Reshaping a nanobody against a DUF1566 protein

Our target is a DUF1566 domain-containing protein from Burkholderiales, possibly a single domain of it: MQQVQIPPLAEGEVYVCSVGDRRGELTHLILLPGDNERASQPDQQKWAEEIKGGDLPTLAEHALMREHCPEEFKDAVYWSKRNDGDGFAWSTDFGSGIQYCDDEDDNFRARRVRRFKG

Our starting nanobody, numbered sequentially like the target rather than by an antibody scheme, is: QVQLVESGGGLVQAGGSLRLSCVVSGSIDNVYSMGWYRQAPGKQRELVAAISDDGSTKYVDSVKGRFTISKDNAKKTVYLQMNSLKPEDTADYFCNLKFKGDPLDMVWGQGTQVTVSS

A model of the two together, with the target as the first chain:
Amino acid sequence: MQQVQIPPLAEGEVYVCSVGDRRGELTHLILLPGDNERASQPDQQKWAEEIKGGDLPTLAEHALMREHCPEEFKDAVYWSKRNDGDGFAWSTDFGSGIQYCDDEDDNFRARRVRRFKG
Amino acid sequence: QVQLVESGGGLVQAGGSLRLSCVVSGSIDNVYSMGWYRQAPGKQRELVAAISDDGSTKYVDSVKGRFTISKDNAKKTVYLQMNSLKPEDTADYFCNLKFKGDPLDMVWGQGTQVTVSS
């Protein structure tokens, strides 16, 4: 059984989990510090990218974080990375776990992640 | 505490019309957007139409020209007029309010079923 090596974490970073793909390659999901004030999805994406390697979580990553580190989120709606390019984007309500498509200009919170291979 | 009650759903033949109503119990002073969402079996919830506090509207492309959202602030009611209904409009329809500030981002109704037969 291969033991997963947790990467070195900066102050305030939280290791969430490691996910293996169908080829057996691992990606480590790391939650970055900060819980941004409510803004549009495009503005939250821009905010997330201000840190090198930073990004909004996918809908699947929101589900993983809701399972593994729910204490890192408020009972609120958080923007995901998914933007369909038609004026709509996807979010997760961390209180209920419901994920839904909404107007990209709605004002929701965001947290950001980085992903690390290996 | 804000509560939403939808009504007006039912069974209708293709080409027919329905009018959904959503009555709000509680204050609407901090609401910036009122909307209708739908969820078909096995699919995620998606925005159908929204109306902002300034009266501006947004519609998903598949309903433009057929559906009209409106509101009556005195009655604390939001409406969805659905014309030229198609079988693909079959879904549970949910009313939603979005709030300007803490602690609530939004509130959902319980839903009303719309079934469009061919």

Every structure and outcome here is a computed prediction, with no experimental confirmation.

We begin with three swaps in the binder: isoleucine in place of Tyr32, glycine in place of Lys98 and serine in place of Asp105. Tyr32, in CDR1, grazes the target. In CDR3, Lys98 forms salt bridges with target Asp102 and Asp106, and Asp105 with target Arg38. This variant's predicted engagement fades sharply. No reliable pose emerges, perhaps because charges are removed on both sides of the site. The starting design remains our parent sequence, the best so far.

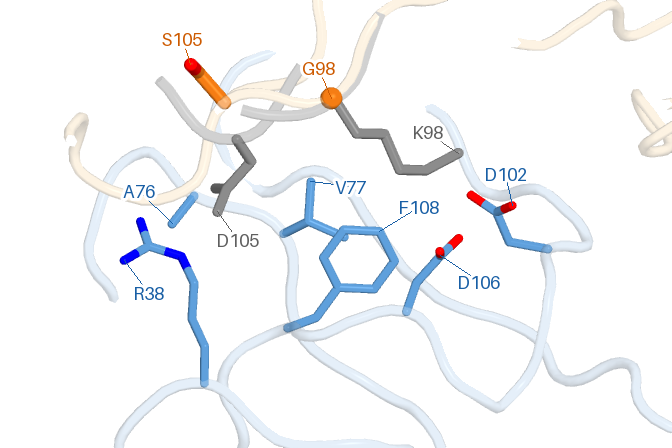
Serine at 105 and glycine at 98, overlaid on the earlier pose near target Arg38, Asp102 and Asp106, with old side chains gray, new ones orange and target residues blue. Dashes in these pictures mark polar contacts in a single prediction; the text goes by what most predictions agree on, which may be fewer bonds.

Next come tyrosine in place of Lys58 and threonine in place of Asp102. Lys58, in CDR2, lies against target Phe88 and pairs with target Asp103, while the binder's Asp102, in CDR3, pairs with target Arg38. As a result, much predicted affinity is lost. The model cannot place the binder confidently, and the missing charge pairs are again plausible causes.

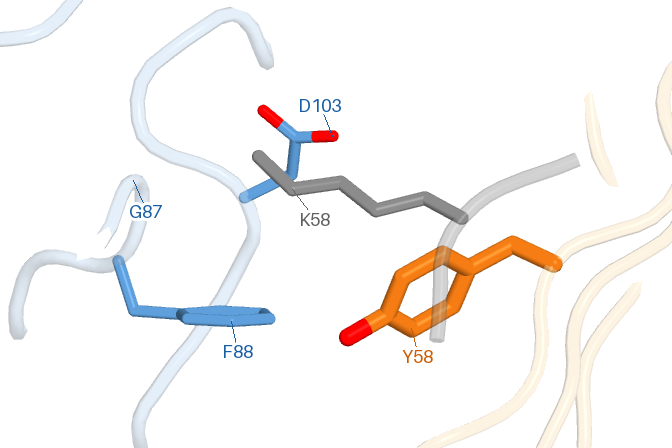
Tyrosine at 58 beside target Gly87, Phe88 and Asp103.

Now consider lysine in place of Tyr32, at the fringe, and glutamate in place of Asp105, which meets target Arg38, Ala76 and Val77. The pair seems unfavorable to predicted binding. Glu105 finds no steady partner, and the binder's Asp102 loses target Arg38. Glutamate keeps the charge, but may be too long for this spot.

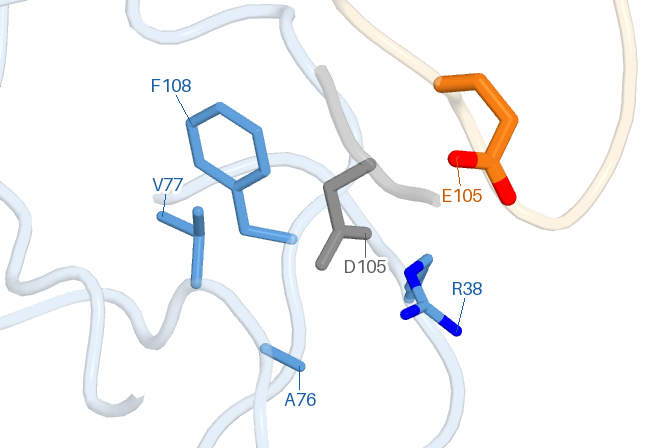
Glutamate at 105 with target Arg38, Ala76 and Val77.

We try asparagine in place of Ala50, a CDR2 residue with no steady contact, and histidine in place of that same Asp105. The predicted call is a gain, and this becomes the parent sequence. Asn50 only brushes target Asp103 and His105 has no stable partner, but the binder's Tyr32 now hydrogen-bonds to target Arg38 and Asp106. The benefit may be indirect.

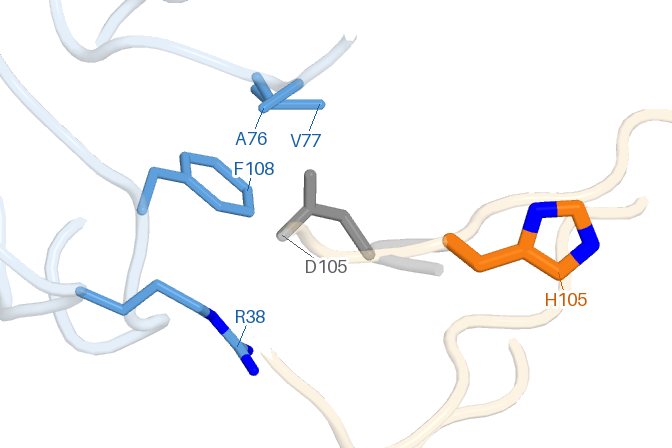
Histidine at 105 with target Arg38, Ala76 and Val77.

Then we put arginine in place of Lys98, which pairs with target Asp102 and Asp106, and phenylalanine in place of Leu104, which rests on target Arg38, Val77 and Phe108. Predicted binding drops steeply, with no dependable pose. Both replacements are bulkier, so crowding is a possibility.

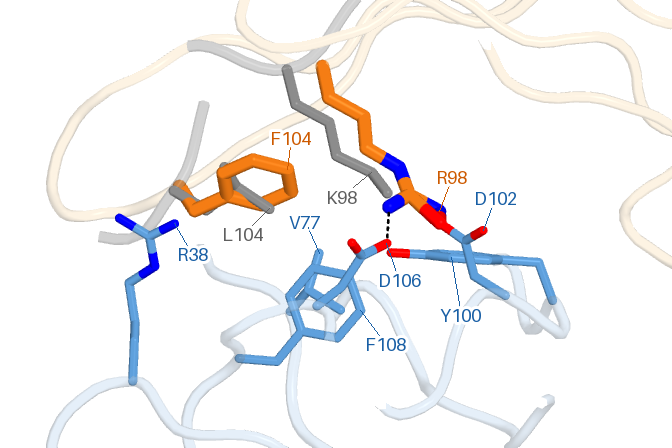
Arginine at 98 and phenylalanine at 104 near target Arg38, Asp106 and Phe108.

Take lysine in place of Tyr32, now hydrogen-bonded to the target, with arginine in place of Tyr59, which skims target Phe88. Modelled engagement fades greatly, and the binder finds no settled position. Lysine might be unwelcome near target Arg38, though either swap could be responsible.

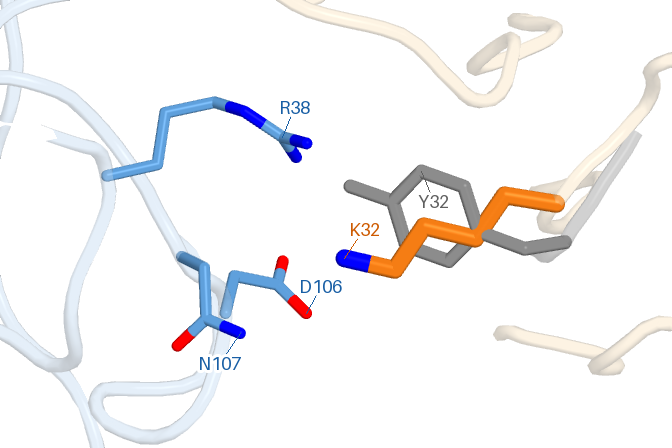
Lysine at 32 near target Arg38, Asp106 and Asn107.

Here is glutamine in place of Tyr32, the partner of target Arg38 and Asp106, with arginine in place of Met106, which lies on target Val77 and Tyr100. Predicted affinity is gained, and both swaps enter the parent sequence. Gln32 hydrogen-bonds to the backbone of target Asn107. Arg106 still leans on Tyr100 and adds a salt bridge to target Asp102. The binder's Ser33 and Asn50 also gain hydrogen bonds, to target Asp106 and Asp103. Donors and positive charge appear to suit this acidic patch.

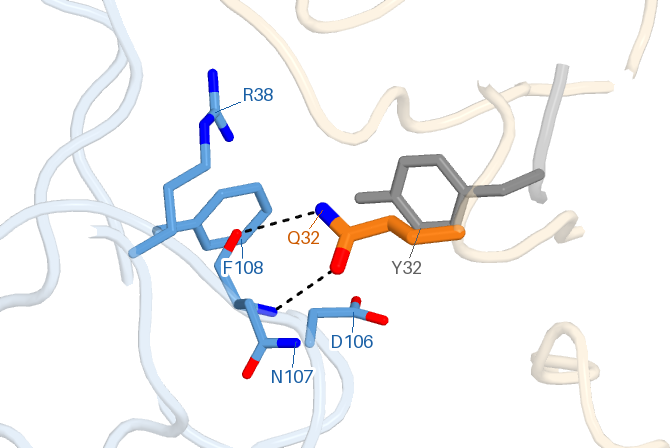
Glutamine at 32 beside target Asp106 and Asn107.

We turn to histidine in place of Ser33, aspartate in place of Lys100 and methionine in place of Asp102. Ser33 bonds to target Asp106, the backbone of Lys100 bonds to target Arg38, and Asp102 pairs with target Arg38 and Arg109. The combination seems strongly unfavorable to predicted binding. No convincing pose forms, plausibly because methionine cannot pair with arginine or histidine crowds the serine's space.

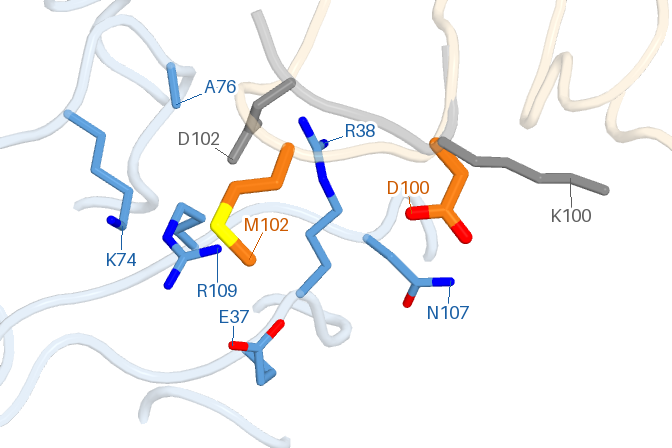
Aspartate at 100 and methionine at 102, overlaid on the earlier pose near target Arg38 and Arg109.

Now we have tyrosine in place of Lys100 and glutamate in place of Asp102, both at target Arg38, plus leucine in place of Arg106, the partner of target Asp102. The computed call is a loss. Glu102 keeps its salt bridges, but the binder's Tyr100 makes no steady contact and Leu106 offers only nonpolar packing. The pose shifts and the CDR1 hydrogen bonds go, perhaps because Arg106 helped hold that alignment.

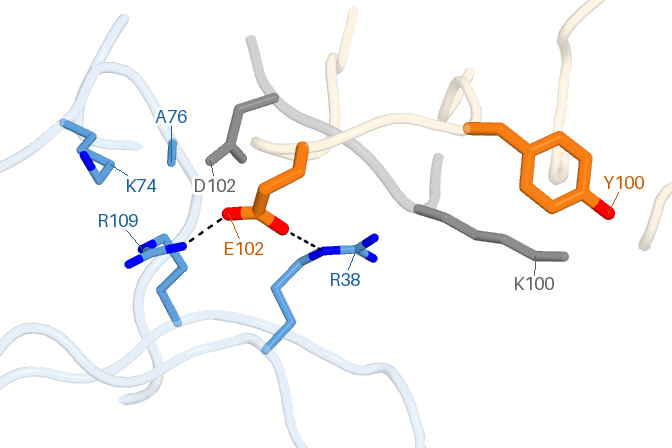
Tyrosine at 100 and glutamate at 102 near target Arg38 and Arg109.

In CDR1, we put leucine in place of Gln32 and isoleucine in place of Ser33, residues that hydrogen-bond to target Asn107 and Asp106 respectively. Expected binding drops heavily, leaving no trustworthy pose. These hydrocarbon side chains cannot make such bonds, a likely reason.

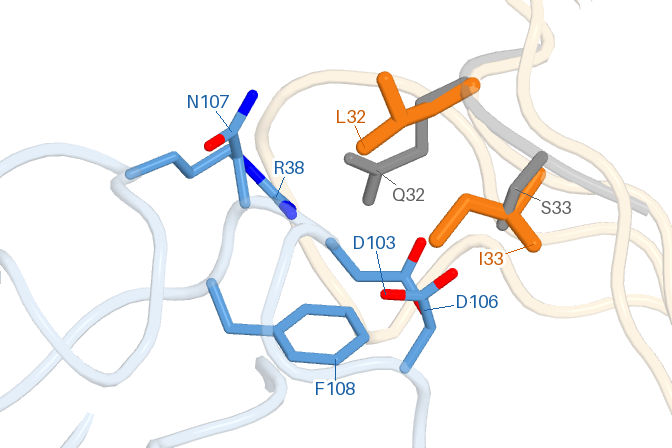
Leucine at 32 and isoleucine at 33, overlaid on the earlier pose near target Asp106 and Asn107.

Consider tyrosine in place of Ser33, at target Asp106, and glutamate in place of Asp102, at target Arg38 and Arg109. Predicted engagement fades. The binder docks differently, with Tyr33 reaching the backbone of target Asp103 and Glu102 keeping only Arg38. The ring may not fit where serine does.

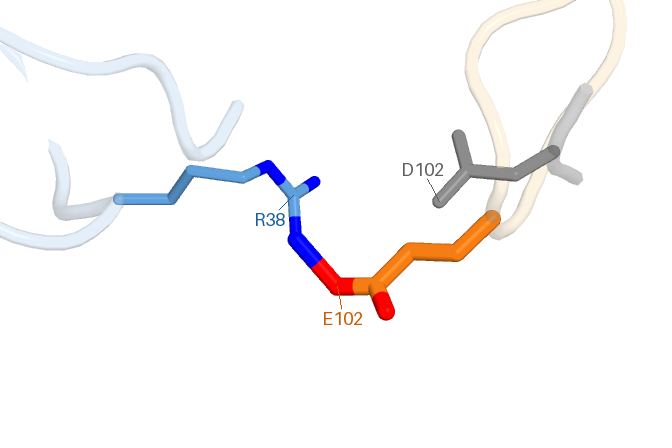
Glutamate at 102 beside target Arg38, with the old binder overlaid on the new pose.

Next are arginine in place of Ser52, aspartate in place of Tyr59 and proline in place of Lys100. The first two old residues lightly touch target Asp103 and Phe88, and the third bonds through its backbone to target Arg38. Predicted affinity is lost. Arg52 packs against target Asp105, but Pro100 gives up the backbone bond, and proline's rigidity may disturb CDR3.

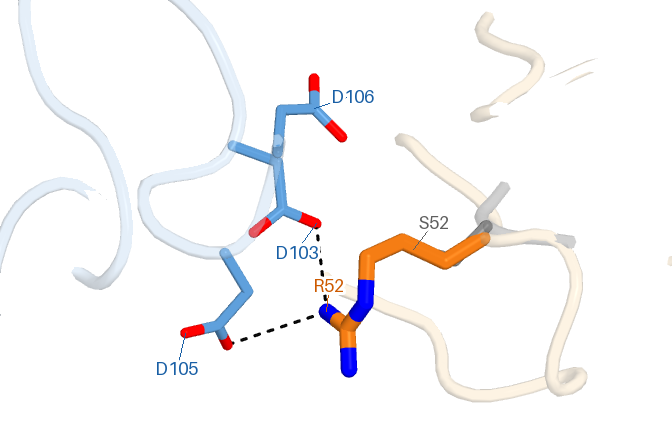
Arginine at 52 near target Asp103, Asp105 and Asp106.

We try asparagine in place of Ser33 and threonine in place of Lys100, which bond to target Asp106 and Arg38 respectively. This seems highly unfavorable to modelled binding. Both bonds survive, although the binder's Tyr37 loses one to the backbone of target Cys101. The contacts do not explain so large a fall.

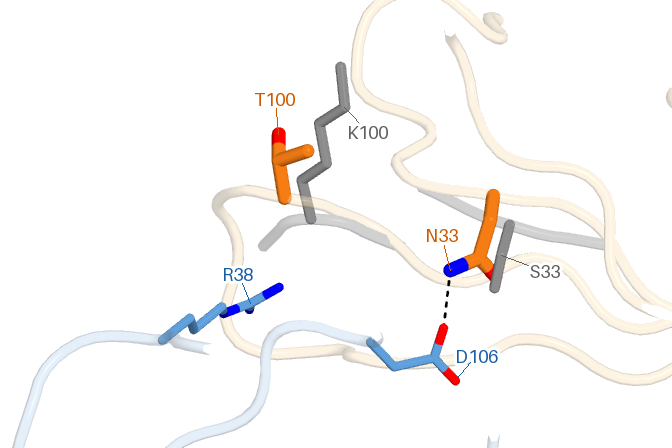
Asparagine at 33 and threonine at 100 with target Asp106 and Arg38.

Then come histidine in place of Ser52, threonine in place of Lys58 and leucine in place of His105. Ser52 is marginal, Lys58 pairs with target Asp103 and Asp105, and His105 by now touches target Ala76, Val77 and Asp93. The predicted call is a large loss. His52 and Thr58 hydrogen-bond to target Asp103, while Leu105 scarcely reaches the target. Neutral hydrogen bonds probably cannot replace the lysine's salt bridges.

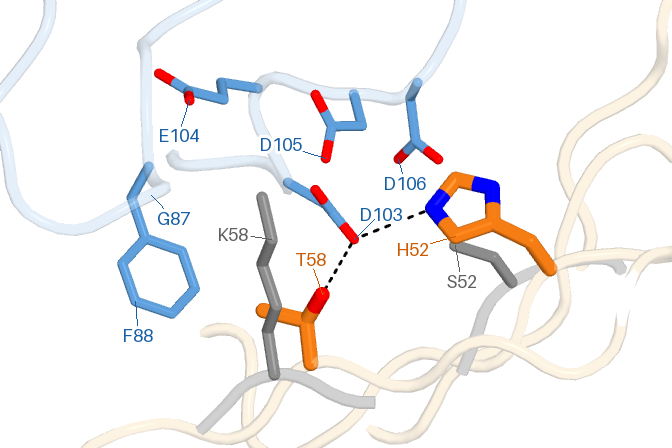
Histidine at 52 and threonine at 58 near target Phe88, Asp103 and Asp105.

Take serine in place of Asp29 and isoleucine in place of Leu104, neither now in steady contact, with aspartate in place of His105, the neighbor of target Asp93. Predicted binding rises, and all three join the parent sequence. The restored Asp105 pairs with target Arg38, bonds to the Val77 backbone and packs against Ala76 and Phe108. It is the only one of the three with steady contacts, making it the likeliest contributor, though it is never tested alone.

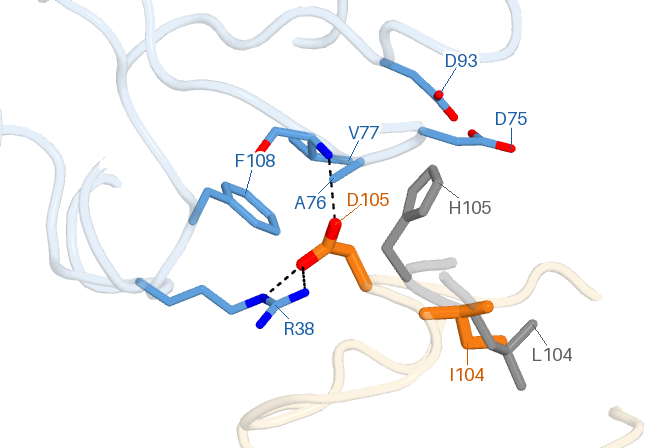
Aspartate at 105 and isoleucine at 104 near target Arg38, Val77 and Phe108.

Now we put aspartate in place of Asn50, leucine in place of Tyr59 and glutamine in place of Asp102. Asn50 bonds to target Asp103 and Asp106, Tyr59 grazes target Phe88, and Asp102 pairs with target Arg38. Computed engagement fades dramatically, with no credible pose. Asp50 would face like charges, and Gln102 cannot form a salt bridge, so both may hurt.

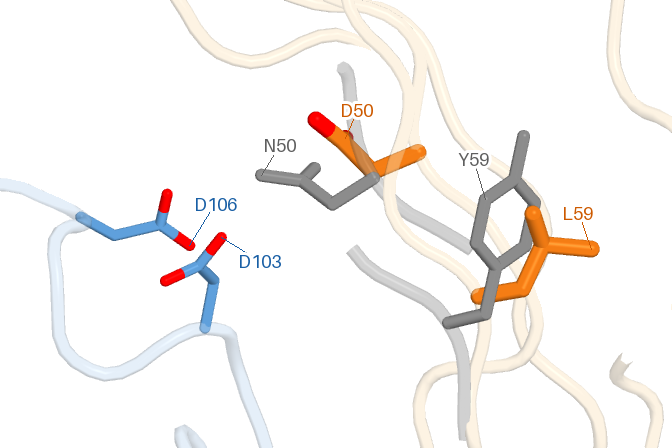
Aspartate at 50 and leucine at 59, shown with target Asp103 and Asp106.

Consider histidine in place of Lys58 and leucine in place of Arg106, which between them pair with target Asp102, Asp103 and Asp105. A great deal of predicted affinity is lost. His58 keeps a hydrogen bond to target Asp103 and Leu106 lies on target Val77 and Tyr100, but their salt bridges vanish. As in the earlier Leu106 variant, the pose moves and CDR1 loses its hydrogen bonds, suggesting that these charges help position the binder.

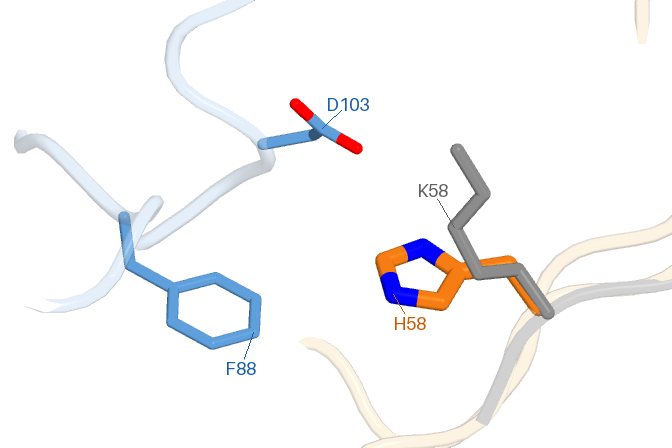
Histidine at 58 beside target Phe88 and Asp103, with the old binder overlaid on the new pose.

The best design therefore carries Ser29, Gln32, Asn50, Ile104 and Arg106, with Asp105 back as it began. It is predicted to bind far better than the start, with a confidently modelled interface: QVQLVESGGGLVQAGGSLRLSCVVSGSISNVQSMGWYRQAPGKQRELVANISDDGSTKYVDSVKGRFTISKDNAKKTVYLQMNSLKPEDTADYFCNLKFKGDPIDRVWGQGTQVTVSS

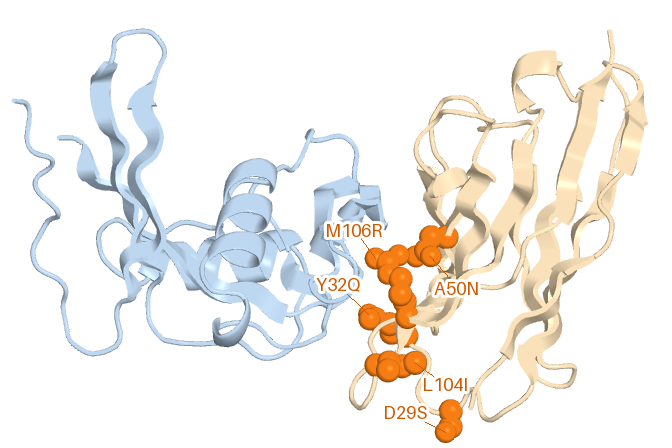
The final complex, with the target pale blue, the binder pale orange and side chains that differ from the start as orange spheres.

So what does this target want? Since the swaps come in groups, the lessons are inferences. The predictions favor positive side chains at binder positions 58, 98 and 106, as lysine, lysine and arginine, facing the target's aspartates from 102 to 106. They favor hydrogen-bond donors along the same stretch, namely Gln32, a small Ser33 and Asn50. Opposite target Arg38, they favor aspartate at binder positions 102 and 105, although histidine at 105 also appears in improved designs. The framework completes the interface, with the binder's Leu47 and Val60 on target Phe88, Arg45 and Trp108 on target Tyr100, and Tyr37 bonded to target Asp102.

The predictions argue against removing the positive charges, neutralizing the binder's Asp102, putting an acid at 50 or making CDR1's contact residues hydrophobic. Even variants that keep a charge but enlarge its side chain fare worse, so size probably matters along with charge.